The nanobody in this study guide covers a largely greasy, helical surface on its target, an OmpR/PhoB-type domain-containing protein from Actinomycetes. Domains of this family typically bind DNA. Every structure and every binding outcome described here is computed; none has been measured.

Target sequence: MRVRLLGALEVLDDDGAPVAVAGARVRALLAVLALQPGRLVPADRLVDALWEDGPPANAANALQTLVKRLRAALGRSGAVLWRDGGYVLGVERRRSTPTCSPH
Starting nanobody sequence: QVQLQESGGGLVQPGGSLRLSCAASGRISSIDGHSWFRQAPGKEREFVAVAIWSSIMTFYADSVQGRFTVSRDDAKNTVYLQMNSLKPEDTAVYYCAILQFTESGEFSVYWGQGTQVTVSS

A model of the two together, with the target as the first chain:
Amino acid sequence: MRVRLLGALEVLDDDGAPVAVAGARVRALLAVLALQPGRLVPADRLVDALWEDGPPANAANALQTLVKRLRAALGRSGAVLWRDGGYVLGVERRRSTPTCSPH
Amino acid sequence: QVQLQESGGGLVQPGGSLRLSCAASGRISSIDGHSWFRQAPGKEREFVAVAIWSSIMTFYADSVQGRFTVSRDDAKNTVYLQMNSLKPEDTAVYYCAILQFTESGEFSVYWGQGTQVTVSS
Repeated sequence: MRVRLLGALEVLDDDGAPVAVAGARVRALLAVLALQPGRLVPADRLVDALWEDGPPANAANALQTLVKRLRAALGRSGAVLWRDGGYVLGVERRRSTPTCSPH
Repeated sequence: QVQLQESGGGLVQPGGSLRLSCAASGRISSIDGHSWFRQAPGKEREFVAVAIWSSIMTFYADSVQGRFTVSRDDAKNTVYLQMNSLKPEDTAVYYCAILQFTESGEFSVYWGQGTQVTVSS
């Protein structure tokens, strides 16, 4: 995954292995994580975000299934990390993209 | 290829209101989600709000719940942060981020340069 800095702007680009992220809920999971890069999002917050009408009876398993699908779609299981009761989208570096920093 | 322009920051008295705008231009097809962060001097960047438009979900930091509201204007490719009942603790540089999916399923996240909000008597 490529982190791109252009002036004050930080941009994350996918690995170029395009993955049709199938299903609105998997896309929503990606969006919640990617809009908070490097920040842990607690699993209960993700359940609330992903199931507006209330969680399924086994919400933890349902979330794990969505995460598994997201990891498969990204082509790297290490892109979505489990930490401290939540998930974080792992960015390779937390700032400028190497290709945009000529230093 | 997407540029973000943030605006609406400034100096405001406690109890006042501001509306921040984050306008996306360039090769943008949709805004699938957006978020706001803030950073006060000497402090870590703090989450403020996130909206996922594909699932119609919004979440706010506890410190701003009930005072701040996010919204989107589809026609202008612009997202907003309405800030009411402002407090000195809300003083920070506010950053916008947006996310879009391409037709091929790749995603991109863009960050704005930040706009200063100062809440002071």

Residues are counted sequentially along each chain, not by an antibody numbering scheme. The centre of the target's surface is a helix presenting R27, A28, L30, A31, V32, A34 and L35. Beside it lie Q36, P37 and R39, then a second helical stretch with R45 and A49, while P18 sits on a loop at another edge. The binder reaches this surface with all three CDRs and some framework residues. Its I52 (CDR2) rests on A28, A31 and V32, its F101 (CDR3) covers R27 and L30, and its S35 (CDR1) contacts L35. Each design below is compared with the baseline, meaning the best design so far, which at first is the starting nanobody.

What happens when the baseline takes A51W+F107S, one substitution in CDR2 and one in CDR3?

Prediction: A51W+F107S comes out far behind, and the baseline stays. In the baseline, the binder's A51 only grazes the target's L35, while F107 lies against L30. The variant cannot be placed reliably, so its new contacts are unknown. Serine is small and polar, and probably a poor replacement for an aromatic ring beside leucine, but the bulky W51 arrives at the same time and the two effects cannot be separated.

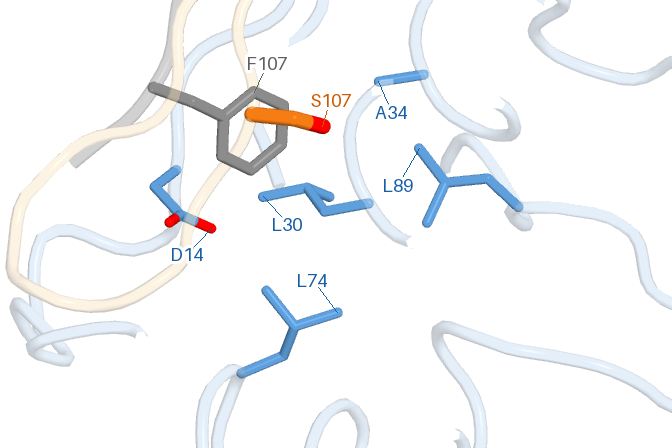
Close-up of F107S laid onto the earlier design's pose, with the old side chain gray, the new one orange, and target residues D14, L30, A34, L74 and L89 blue. Throughout, dashed lines are the polar contacts of just the one model drawn; the text follows the consensus of the predictions, so the two can differ.

What does E106D do in CDR3?

Prediction: E106D is computed to be strongly unfavorable, so the baseline is kept. The binder's E106 lies against the target's P18. Aspartate keeps the negative charge but is shorter, so it may reach P18 less well. The model gives no dependable placement for this variant, and so large a drop from so small a change is not fully explained.

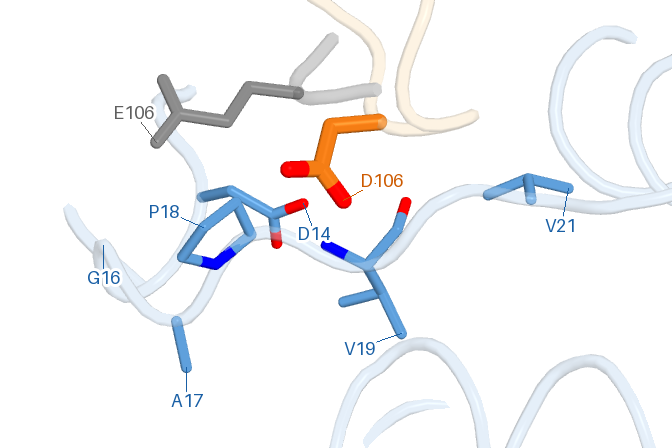
Close-up of E106D laid onto the earlier design's pose, with target residues D14, G16, A17, P18, V19 and V21.

How does F101I, also in CDR3, compare with the baseline?

Prediction: F101I is predicted to be deleterious, and the baseline does not change. F101 covers the target's R27 and L30; I101 holds no steady contact with the target, and the whole pose shifts. Isoleucine is still hydrophobic, but it is smaller and has no aromatic ring, which probably leaves this patch poorly covered.

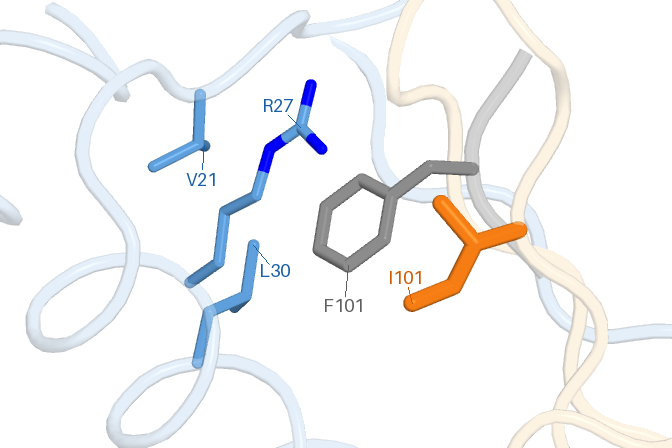
Close-up of F101I, with target residues V21, R27 and L30.

What is the effect of I56R+M57R, two neighbouring substitutions in CDR2?

Prediction: I56R+M57R comes out ahead and becomes the new baseline. Position 56 has only a slight contact with the target's E52, before and after. Position 57 changes more: M57 rests on A49, whereas the side chain of R57 hydrogen-bonds to the backbone of D48 and lies against both A49 and E52. Positive charge probably suits this acidic edge of the target, though the pair was tested together and neither arginine can claim the gain.

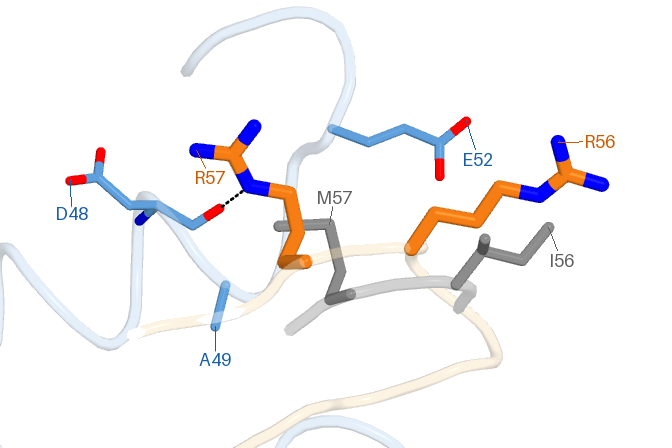
Close-up of M57R and I56R, with target residues D48, A49 and E52.

What follows from I52S+Y110Q, which joins a CDR2 substitution to one in CDR3?

Prediction: Predicted affinity falls sharply with I52S+Y110Q, and the baseline stands. The binder's I52 sits on the target's A28, A31 and V32, and its Y110 rests on A8. No trustworthy pose emerges for the variant. A small polar serine is likely a poor match for three hydrophobic neighbours, but the share owed to Y110Q is unknown.

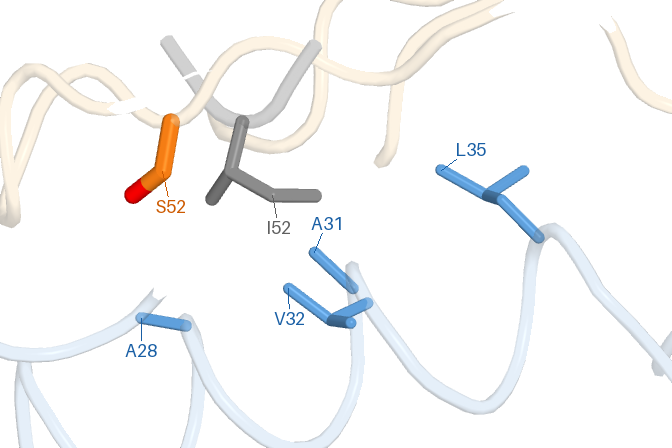
Close-up of I52S, with target residues A28, A31, V32 and L35.

Does T102R in CDR3 change the outcome?

Prediction: T102R is predicted to be neutral, and the baseline is retained. T102 has a marginal contact with the target's R27; R102 swaps it for an equally marginal one with E10. The charges of arginine and E10 are opposite, but the contact is probably too slight to matter.

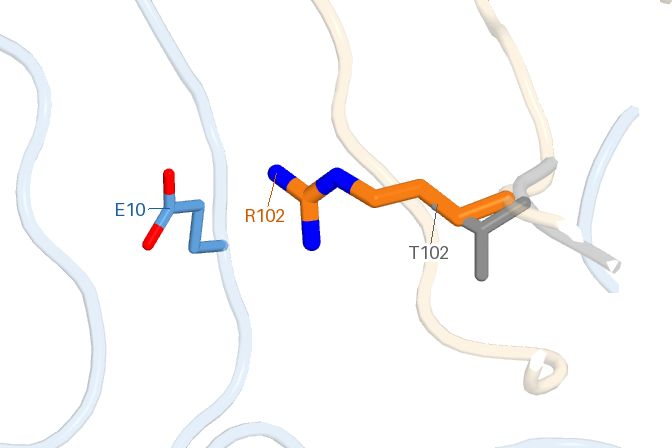
Close-up of T102R, with target residue E10.

What happens with S35W+F101E, in CDR1 and CDR3?

Prediction: S35W+F101E is computed to be highly unfavorable, so the baseline carries on. In the baseline, the side chain of S35 hydrogen-bonds to the backbone of the target's L35, and F101 covers R27 and L30. The variant has no reliable placement. Tryptophan is far larger than serine and glutamate gives up the hydrophobic ring, so either could plausibly do harm; this design cannot say which does.

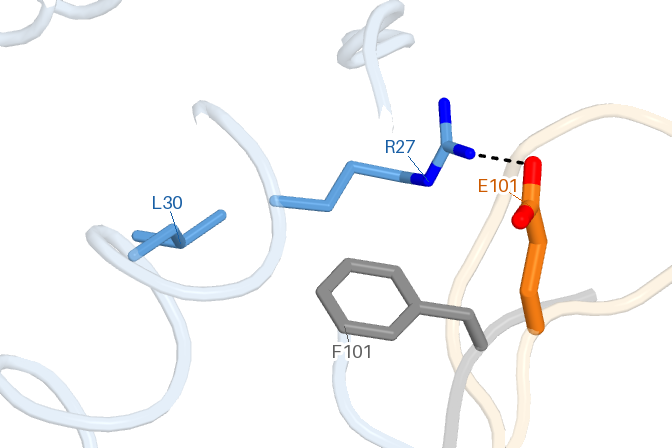
Close-up of F101E, with target residues R27 and L30.

What if F101E is instead combined with a CDR2 substitution, as S54L+F101E?

Prediction: S54L+F101E comes out behind, and the baseline holds. Here the contacts can be read. E101 forms a salt bridge with the target's R27, L54 settles against A24 and R27, and the binder's L99 gains L30. Against that, F101's cover of R27 and L30 is gone, the pose shifts, G105 loses its backbone hydrogen bonding with V21, and E106 leaves P18 and A20. The new salt bridge apparently does not repay these losses.

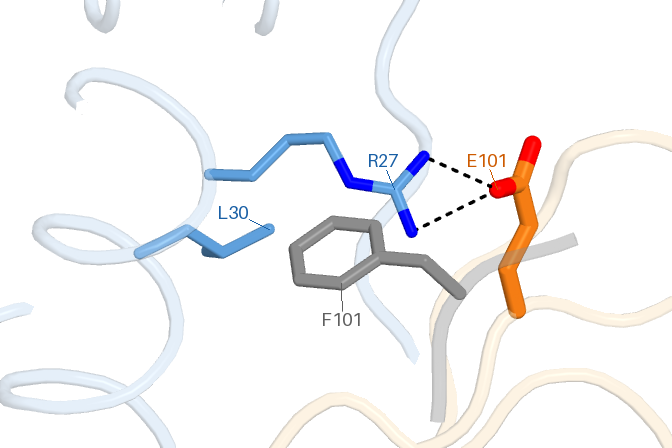
Close-up of F101E, with target residues R27 and L30.

How does G105A fare in CDR3?

Prediction: Predicted affinity falls with G105A, and the baseline is unchanged. The backbone of residue 105 hydrogen-bonds with the backbone of the target's V21 both before and after. Alanine adds only a methyl group, and the contacts do not show why the design suffers.

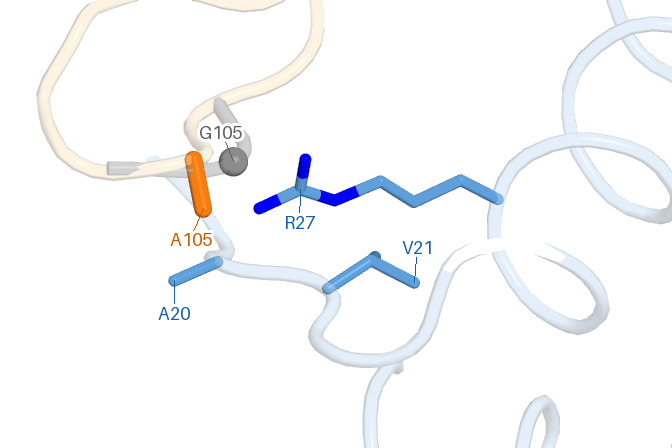
Close-up of G105A, with target residues A20, V21 and R27.

What does the CDR3 pair S104P+Y110R do?

Prediction: S104P+Y110R is predicted to be severely deleterious, leaving the baseline in place. The direct changes look small: S104 grazes A20 and R27 on the target while P104 grazes only R27, and residue 110 stays against A8 as either tyrosine or arginine. Elsewhere, the binder's F101 loses L30 and E106 loses A20, while V50 gains Q36. The lost hydrophobic contact at L30 may contribute, but the size of the drop remains unexplained.

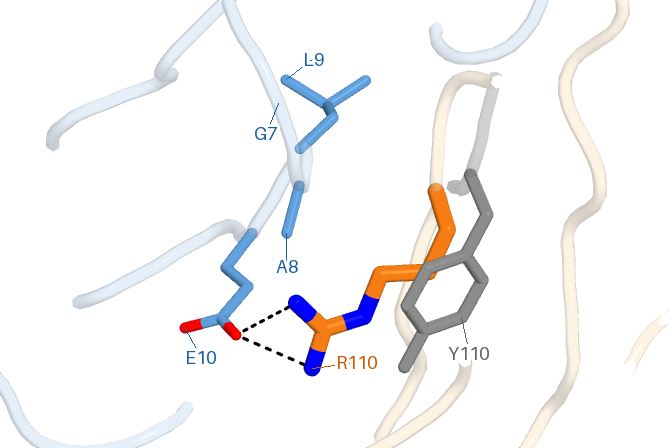
Close-up of Y110R, with target residues G7, A8, L9 and E10.

How does I52M, a lone substitution in CDR2, turn out?

Prediction: I52M comes out far behind, and the baseline survives. I52 touches A28, A31 and V32 on the target; M52 keeps A31 and V32 but loses A28. Methionine is hydrophobic too, so polarity is not the problem here. Its longer, unbranched side chain may fit less well, though one lost contact hardly accounts for the whole drop.

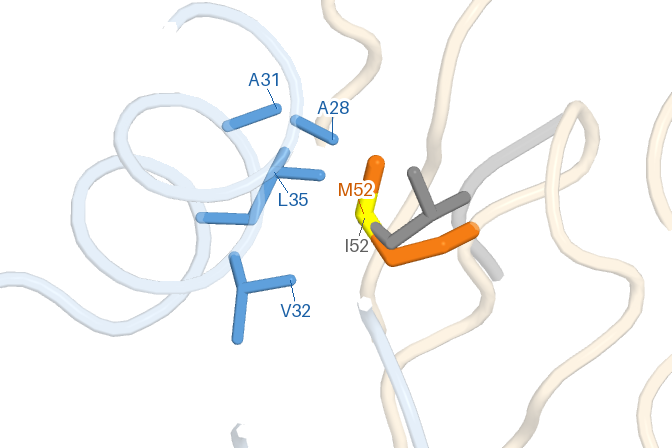
Close-up of I52M, with target residues A28, A31, V32 and L35.

What is the result of H34M+V109R, in CDR1 and CDR3?

Prediction: H34M+V109R is computed to be very unfavorable, so the baseline remains. Position 34 only brushes the target's L35 in both versions. V109 rests on L9 and A34. R109 reaches further: its side chain hydrogen-bonds to the backbone of R4 and A34, and it lies against L9, L35 and P37, with the backbone pairing to L9 intact. Meanwhile the binder's W111 loses its backbone hydrogen bonding with G7, and E106 loses A20. Placing a charge among mostly hydrophobic neighbours is probably costly, even with new hydrogen bonds.

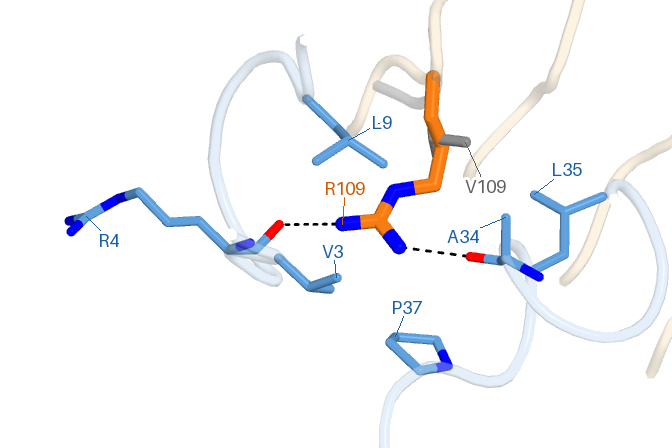
Close-up of V109R, with target residues V3, R4, L9, A34, L35 and P37.

What comes of F59P+G105N, in CDR2 and CDR3?

Prediction: Predicted affinity drops steeply with F59P+G105N, and the baseline persists. F59 spans the target's R45, D48 and A49, but P59 keeps only R45. N105 retains the backbone pairing with V21 and adds a side-chain hydrogen bond to R27. The binder's R56 also gains contact with E52, while R57 trades A49 for D48. Losing the large aromatic ring at 59 probably outweighs these gains, though G105N may do harm as well.

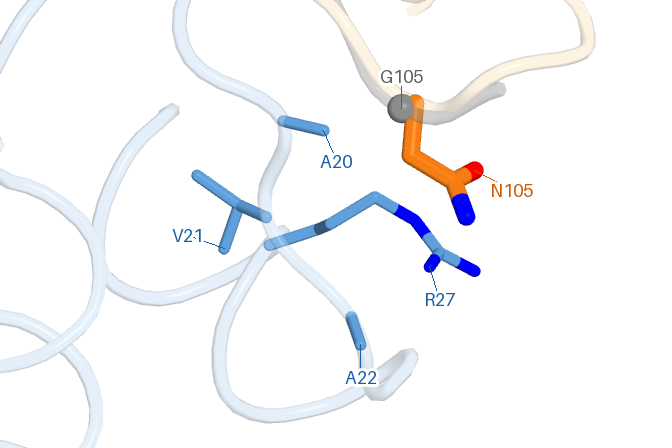
Close-up of G105N, with target residues A20, V21, A22 and R27.

What does S55T do in CDR2?

Prediction: S55T is predicted to be beneficial and is carried forward as the new baseline. The side chains of S55 and T55 both hydrogen-bond to the backbone of the target's A49. Threonine also lies against L50, and its extra methyl group probably supplies that hydrophobic contact without giving up the hydroxyl.

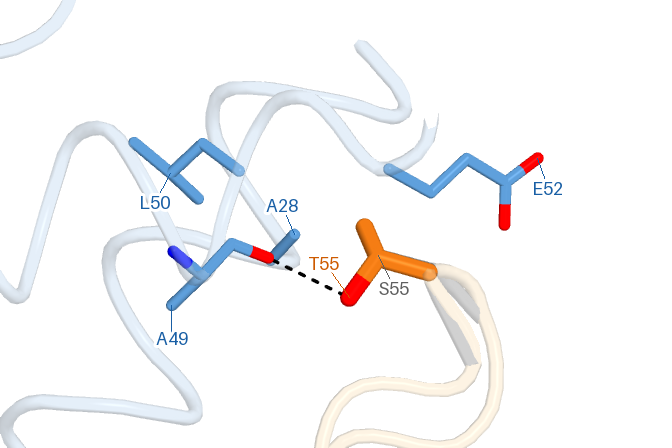
Close-up of S55T, with target residues A28, A49, L50 and E52.

How does L99I+E106I, a CDR3 pair, compare with the baseline?

Prediction: L99I+E106I comes out ahead, and this design is now the baseline. The direct contacts shrink: I99 keeps the target's L35 but loses A31, and I106 keeps P18 but loses A20. The pose shifts, however. The binder's F47 gains L35 and gives up R39, F59 gains V32 and R57 gains W51, while S35 loses both its hydrogen bond and its contact with L35. An uncharged, hydrophobic residue probably suits P18, but the gain belongs to the pair and may owe much to the new pose.

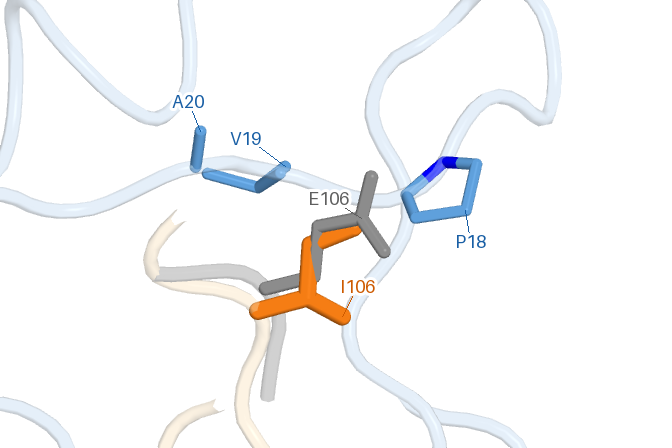
Close-up of E106I, with target residues P18, V19 and A20.

What happens with H34M+I106Y, in CDR1 and CDR3?

Prediction: H34M+I106Y makes no real difference in the prediction, and the baseline is not replaced. Neither H34 nor M34 holds a steady contact with the target. Y106 spreads over P18, V19 and A20, where I106 meets only P18. At the same time, the binder's I52 trades A28 for A49 and R57 loses W51. These shifts may offset the larger ring's extra contact.

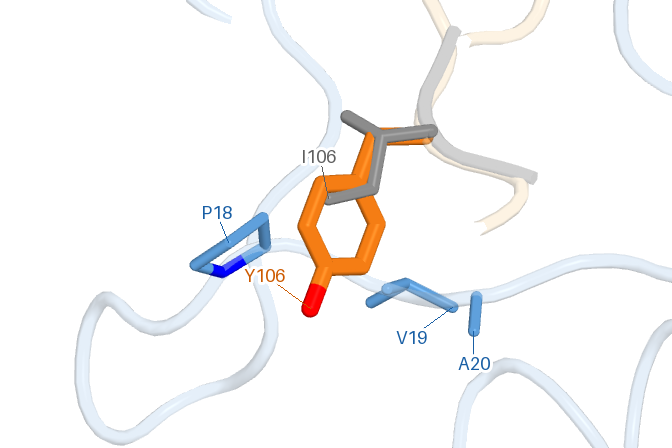
Close-up of I106Y, with target residues P18, V19 and A20.

The best design overall is therefore the one carrying I56R+M57R, S55T and L99I+E106I, and it is predicted to bind far better than the starting nanobody.

Final nanobody sequence: QVQLQESGGGLVQPGGSLRLSCAASGRISSIDGHSWFRQAPGKEREFVAVAIWSTRRTFYADSVQGRFTVSRDDAKNTVYLQMNSLKPEDTAVYYCAIIQFTESGIFSVYWGQGTQVTVSS

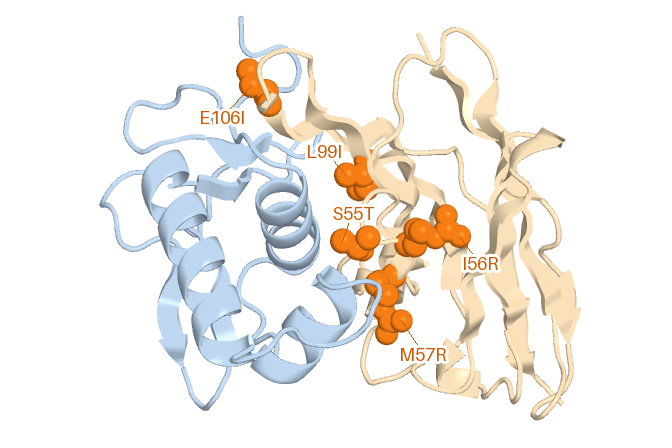
The whole final complex, with the target pale blue, the binder pale orange, and the side chains that differ from the start shown as orange spheres.

What, then, does this target want from a binder? The predictions favor a hydrophobic core facing the helix from R27 to L35. At position 52 they favor isoleucine: methionine alone is far worse, and serine fails in a pair. At 101 they favor phenylalanine over isoleucine, and glutamate comes out behind in both pairs that contain it, even where it bridges to R27. Aromatic residues at 59 and 107 and a small hydrophobic one at 109 also look worth keeping, although each was challenged only alongside another substitution.

Around the acidic edge formed by D48 and E52, arginines at 56 and 57 are favored as a pair; in the final model R56 forms a salt bridge with E52. Threonine at 55 adds contact with L50 while keeping its hydrogen bond to A49. Near P18, position 106 accepts isoleucine or tyrosine in the pairs tried, whereas the shorter acid aspartate is strongly disfavored. Glycine is the safer choice at 105, since alanine alone is worse despite an unchanged hydrogen bond. Position 102 appears tolerant.

What to avoid, on these predictions, is polar or charged replacement within the hydrophobic core, and the assumption that a new hydrogen bond or salt bridge will pay for lost packing.